Student: Which surface does the binder cover? The target is the NAD-binding domain protein of a Corynebacterium D-isomer specific 2-hydroxyacid dehydrogenase: MGGGRKRHTQVAATCPGEAIPPRSQAETTPPDIQTIGIVGVGKLGSALGQVAAAAGFKILATSRPGPMREAIISTVLPTTTVVDYEELASLADVVIFAVPNTEVANFDLSKVRGTIIDATNPWEATGTNSAESVTTADLAKRSPGAHIAKTLNHVSYEELISDYRTPEEIAEGAPRRAIAVMSTDPAALEAARATVEAFGFEPVPVDVSVGKRFRPDGDLFGACLSADQMRQAVEE

The starting binder is a nanobody: QVQLQESGGGLVQAGGSLRLSCAASGNINFGNTMGWYRQAPGKEREFVAGINILKIRYADSVKGRFTISRDNAKNTVYLQMNSLKPEDTAVYYCAAVLGYGQEWYWGQGTQVTVSS

Tutor: Numbering each chain sequentially, it covers the target's helix from Q50 to A55, neighboring loops including P78 and T79, and the stretch from Y164 to E172, which ends in an acidic patch. All structures and binding changes here are computed predictions, not observations.

Student: Does the design with F to I at position 30 and L to Y at position 54 outperform the starting baseline?

Tutor: No, it is predicted to bind far worse. Originally, binder F30 rests against target P78 and T79, and binder L54 sits among target Q50, V51, I161 and Y164. Tyrosine may be too bulky there, but the design cannot be placed reliably.

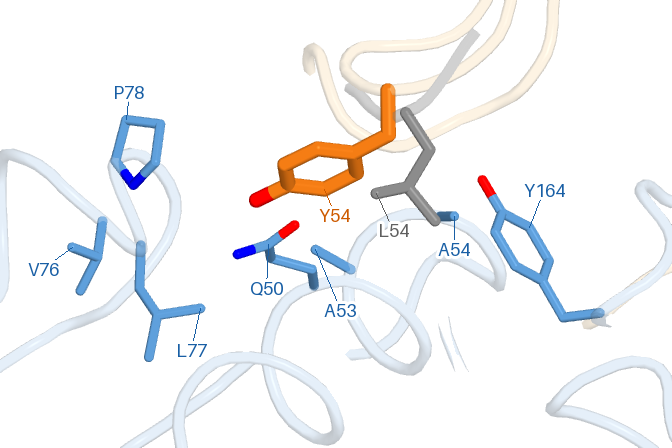
L to Y at position 54 near target Q50, A54 and Y164, with the old side chain gray, the new orange and the target's residues blue. The close-ups each come from a single predicted structure, whose polar contacts are dashed; a bond that most other predictions lack is treated as absent in the text.

Student: Are N to V at position 32 and Y to N at position 100 likely to hurt binding?

Tutor: No, they are predicted to help, and both enter the baseline. The binder shifts, and its V32 in CDR1 makes a backbone hydrogen bond with target A53 while touching G56. In CDR3, position 100 leaves target I33, Q34 and F57 to hydrogen-bond with the R165 backbone beside P167, A198 and G200. A small amide may suit that exposed backbone, though either mutation could be responsible.

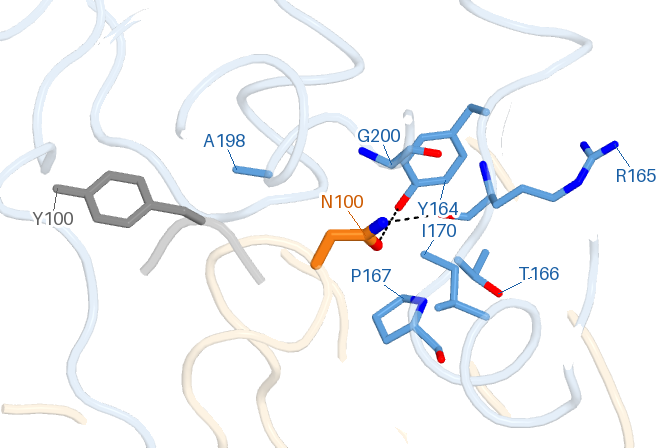
Y to N at position 100 near target R165 and P167, with the old binder overlaid on the new pose.

Student: With F to G at position 30 and R to L at position 57, would the binder hold more firmly?

Tutor: No, about as firmly in the prediction, so the baseline stays. Position 30 lets go of target P78 and T79, and position 57 loses its salt bridges to target E168, E169 and E172. These contacts appear dispensable.

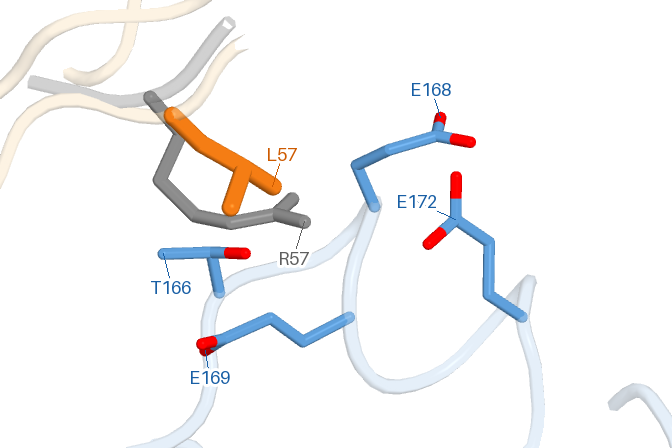
R to L at position 57 near target E168, E169 and E172.

Student: Are T to I at position 33 and L to V at position 98 worth pursuing?

Tutor: No, predicted binding is far worse. Binder T33 hydrogen-bonds to the target's A54 backbone, whereas isoleucine, lacking a hydroxyl, only nestles against it. Neighboring CDR1 hydrogen bonds also disappear. Position 98 grazes the target either way, making position 33 the likelier cause.

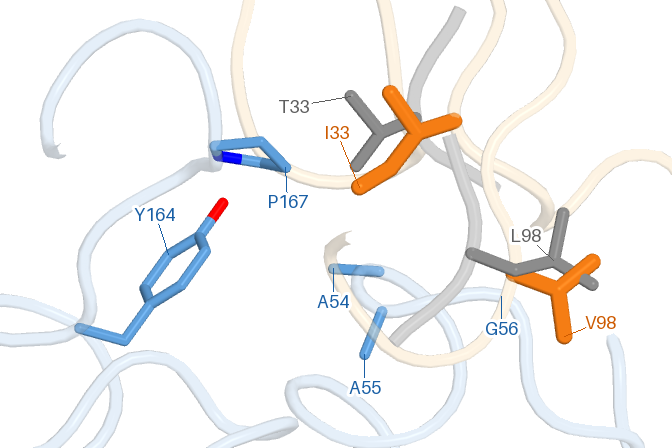
T to I at position 33 and L to V at position 98 near target A54, A55 and P167.

Student: Do I to E at position 53 and N to Y at position 100 beat the baseline?

Tutor: No, they fall far below it in predicted binding. Tyrosine reaches target I170 and E197 but gives up the R165 hydrogen bond. In CDR2, glutamate stays against target Q50 and A54, where partly burying a charge may be costly.

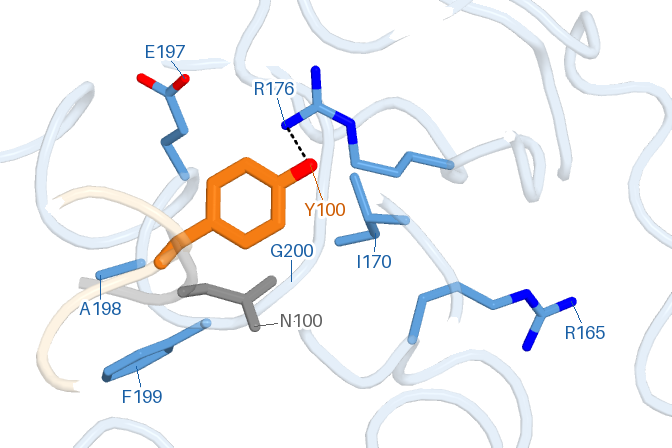
N to Y at position 100 near target R165, I170 and E197.

Student: Would N to Y at position 29 and N to F at position 100 harm the interaction?

Tutor: Yes, the predicted harm is large. Binder Y29 touches target K58 instead of bonding to the F57 backbone. Binder F100 spreads over target R165, T166, P167 and I170, but its ring cannot replace the amide's hydrogen bond. Extra packing apparently fails to compensate.

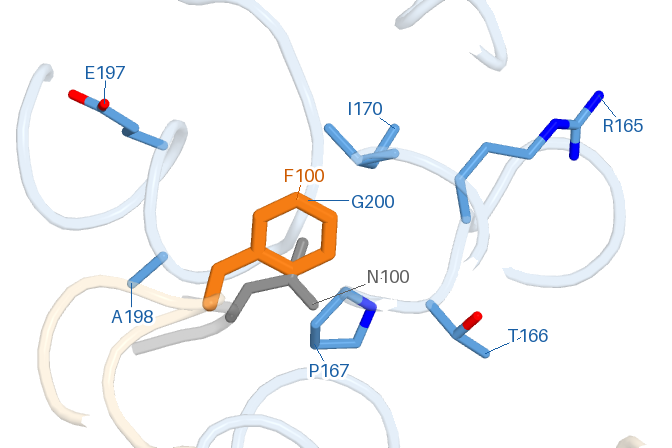
N to F at position 100 near target R165, P167 and I170.

Student: Would L to N at position 98 and W to I at position 104 give a firmer hold?

Tutor: No, the modelled hold is much weaker. Position 98 remains marginal, while position 104 loses target P167, and binder G99 loses its backbone bond to target A55. An aromatic ring at 104 may help support CDR3.

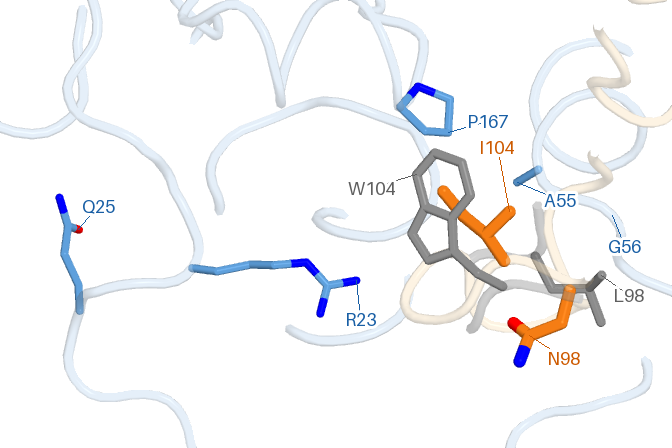
L to N at position 98 and W to I at position 104 near target A55 and P167.

Student: Is there promise in G to Y at position 31 with I to L at position 53?

Tutor: No, computed binding drops sharply. Binder Y31 meets target T79, but binder F30 loses its packing and V32 its bond to target A53. Leucine keeps target Q50 but misses A54. Replacing flexible glycine may distort CDR1.

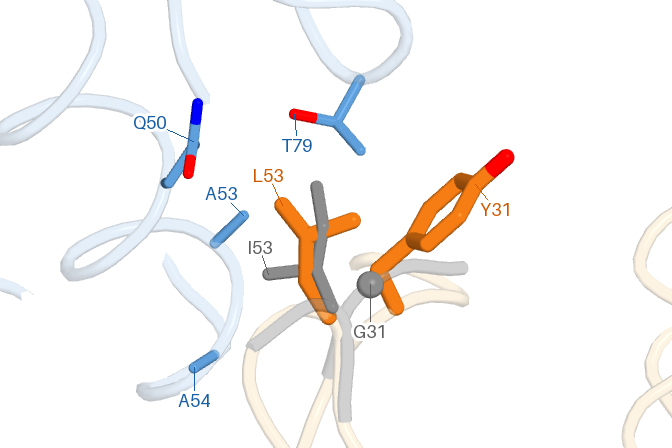
G to Y at position 31 and I to L at position 53 near target Q50 and T79.

Student: Do F to L at position 30 and V to W at position 32 outperform the baseline?

Tutor: No, they are predicted to underperform badly. Leucine loses target P78 and T79. Tryptophan bonds to the target's G56 backbone, but the backbone pairings with target A53 and A54 vanish. Since glycine at 30 seems tolerated, the bulky tryptophan is more suspect.

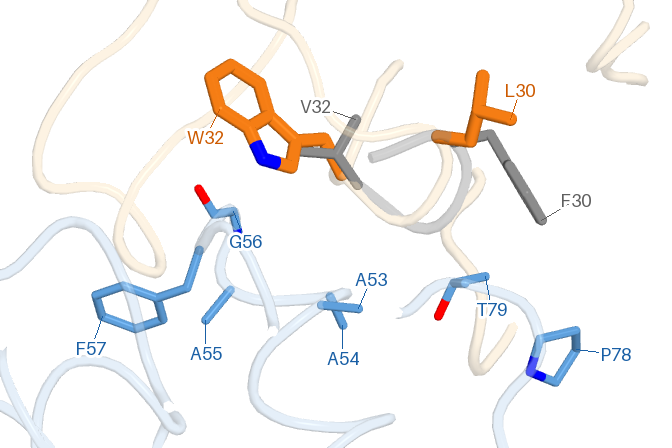
F to L at position 30 and V to W at position 32 near target A53, G56 and P78.

Student: Are G to D at position 31 and L to V at position 54 likely to hurt?

Tutor: Yes, predicted binding suffers greatly. Aspartate gains a hydrogen bond to target T79, yet binder N29 and V32 lose theirs to the target backbone, again suggesting a disturbed CDR1. The shorter valine also loses target A54.

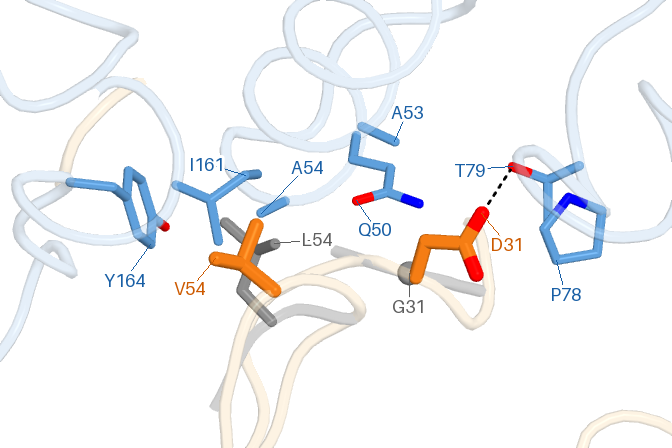
G to D at position 31 and L to V at position 54 near target T79 and Y164.

Student: With F to W at position 30 and N to D at position 100, would the grip tighten?

Tutor: No, it is expected to loosen greatly. Aspartate cannot donate asparagine's hydrogen bond to the target's R165 backbone, and tryptophan might crowd target P78. With no dependable pose, both ideas are conjecture.

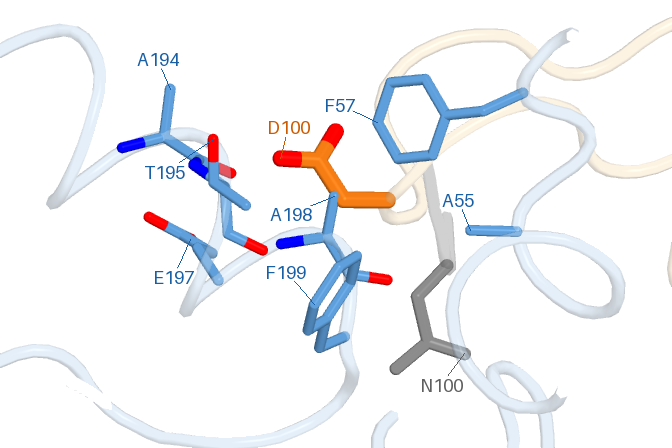
N to D at position 100 near target E197 and A198, overlaid on the baseline pose.

Student: Are L to A at position 98 and G to P at position 101 worth keeping?

Tutor: Not for binding, which is predicted to stay about level. Alanine, like leucine, only brushes target A55 and G56. Proline meets target P30, while binder N100 trades target R165 for the P31 backbone, perhaps an even exchange.

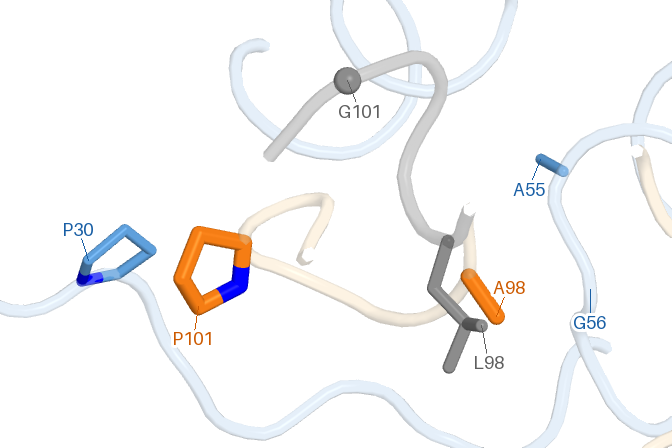
L to A at position 98 and G to P at position 101 near target P30 and A55, with the old binder overlaid on the new pose.

Student: Do L to I at position 54 and W to Y at position 104 surpass the baseline?

Tutor: Yes, predicted binding improves, and both are carried forward. Isoleucine keeps target Q50, V51, I161 and Y164, and tyrosine contacts target Q25 instead of P167. Binder R57 loses target E168. Isoleucine may fit that largely hydrophobic patch better, but the contacts do not clearly explain the gain.

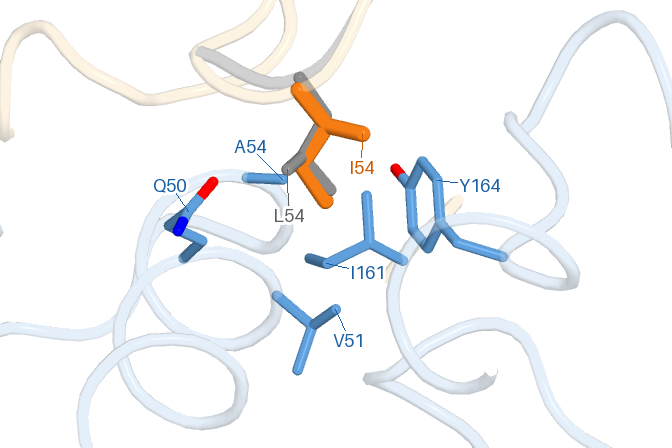
L to I at position 54 near target V51, I161 and Y164.

Student: Would G to S at position 101 and Q to R at position 102 weaken the interaction?

Tutor: Yes, the prediction is weaker. Neither position touches much before or after, but the binder shifts, and its N100 leaves target R165, P167 and A198 for F57. The damage may therefore be indirect.

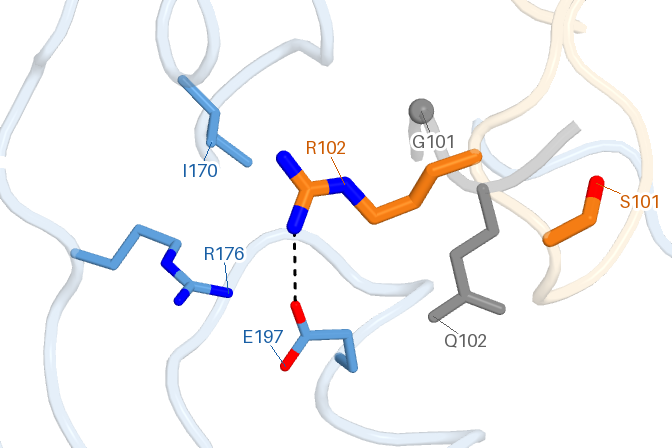
G to S at position 101 and Q to R at position 102 near target I170 and E197, with the old binder overlaid on the new pose.

Student: Would V to S at position 32 and N to L at position 100 make it hold more firmly?

Tutor: No, less firmly, as modelled. Serine preserves the backbone bond with target A53 but loses G56. Leucine, with no polar group, leaves target R165 for P30 and I33. Either loss could matter.

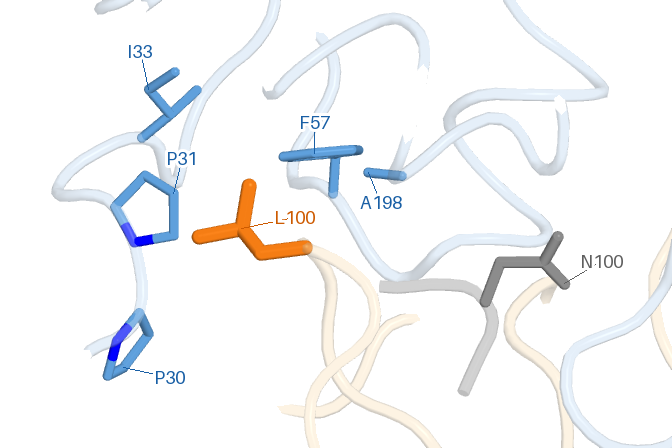
N to L at position 100 near target P30 and I33, with the old binder overlaid on the new pose.

Student: Are N to R at position 52 and G to K at position 101 worth pursuing?

Tutor: No, expected binding is far worse. Binder N52 lies against target A54 and hydrogen-bonds to Y164, while binder G101 skims target R23 and P167. Long, charged replacements may not fit, though no trustworthy pose shows this.

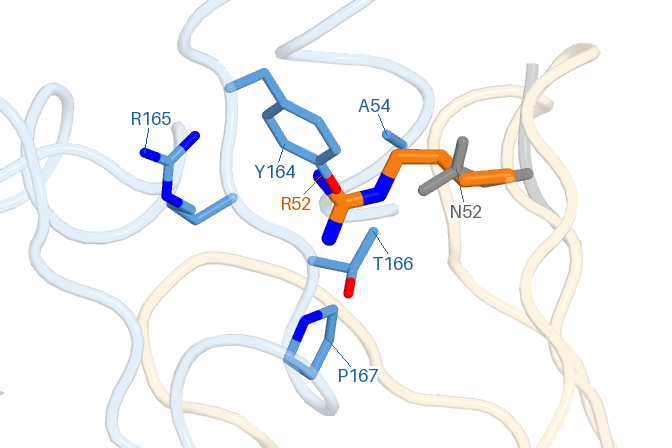
N to R at position 52 near target A54 and Y164, overlaid on the baseline pose.

Student: Which design is best overall?

Tutor: The one combining N to V at position 32, L to I at position 54, Y to N at position 100 and W to Y at position 104. It is predicted to bind far better than the start, with a confidently modelled interface: QVQLQESGGGLVQAGGSLRLSCAASGNINFGVTMGWYRQAPGKEREFVAGINIIKIRYADSVKGRFTISRDNAKNTVYLQMNSLKPEDTAVYYCAAVLGNGQEYYWGQGTQVTVSS

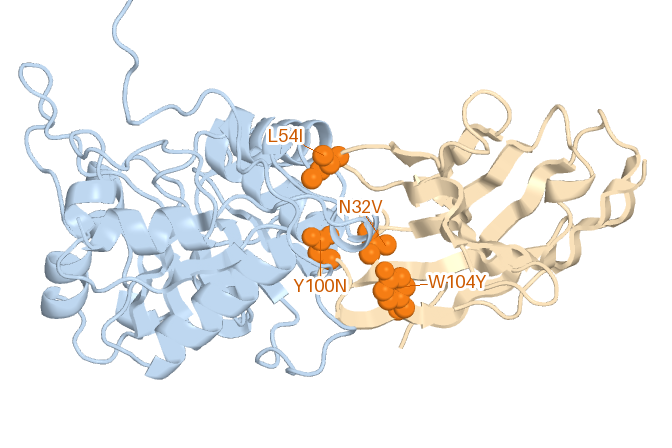
The final complex, with the target pale blue, the binder pale orange and the mutated side chains as orange spheres.

Student: What does this target want from a binder?

Tutor: The predictions favor hydrogen bonds to its backbone, made by binder N29, V32, T33, G99 and N100. They also favor branched hydrophobic side chains at binder positions 53 and 54 against the helix, a compact amide at 52 beside target Y164, and an aromatic at 104. Binder F30's packing and R57's salt bridges seem less important.

They disfavor replacing the binder's G31 or T33, adding large rings at 32 or 54, and putting aromatic, aliphatic or acidic side chains at 100. Because the mutations come in pairs, each preference remains an inference.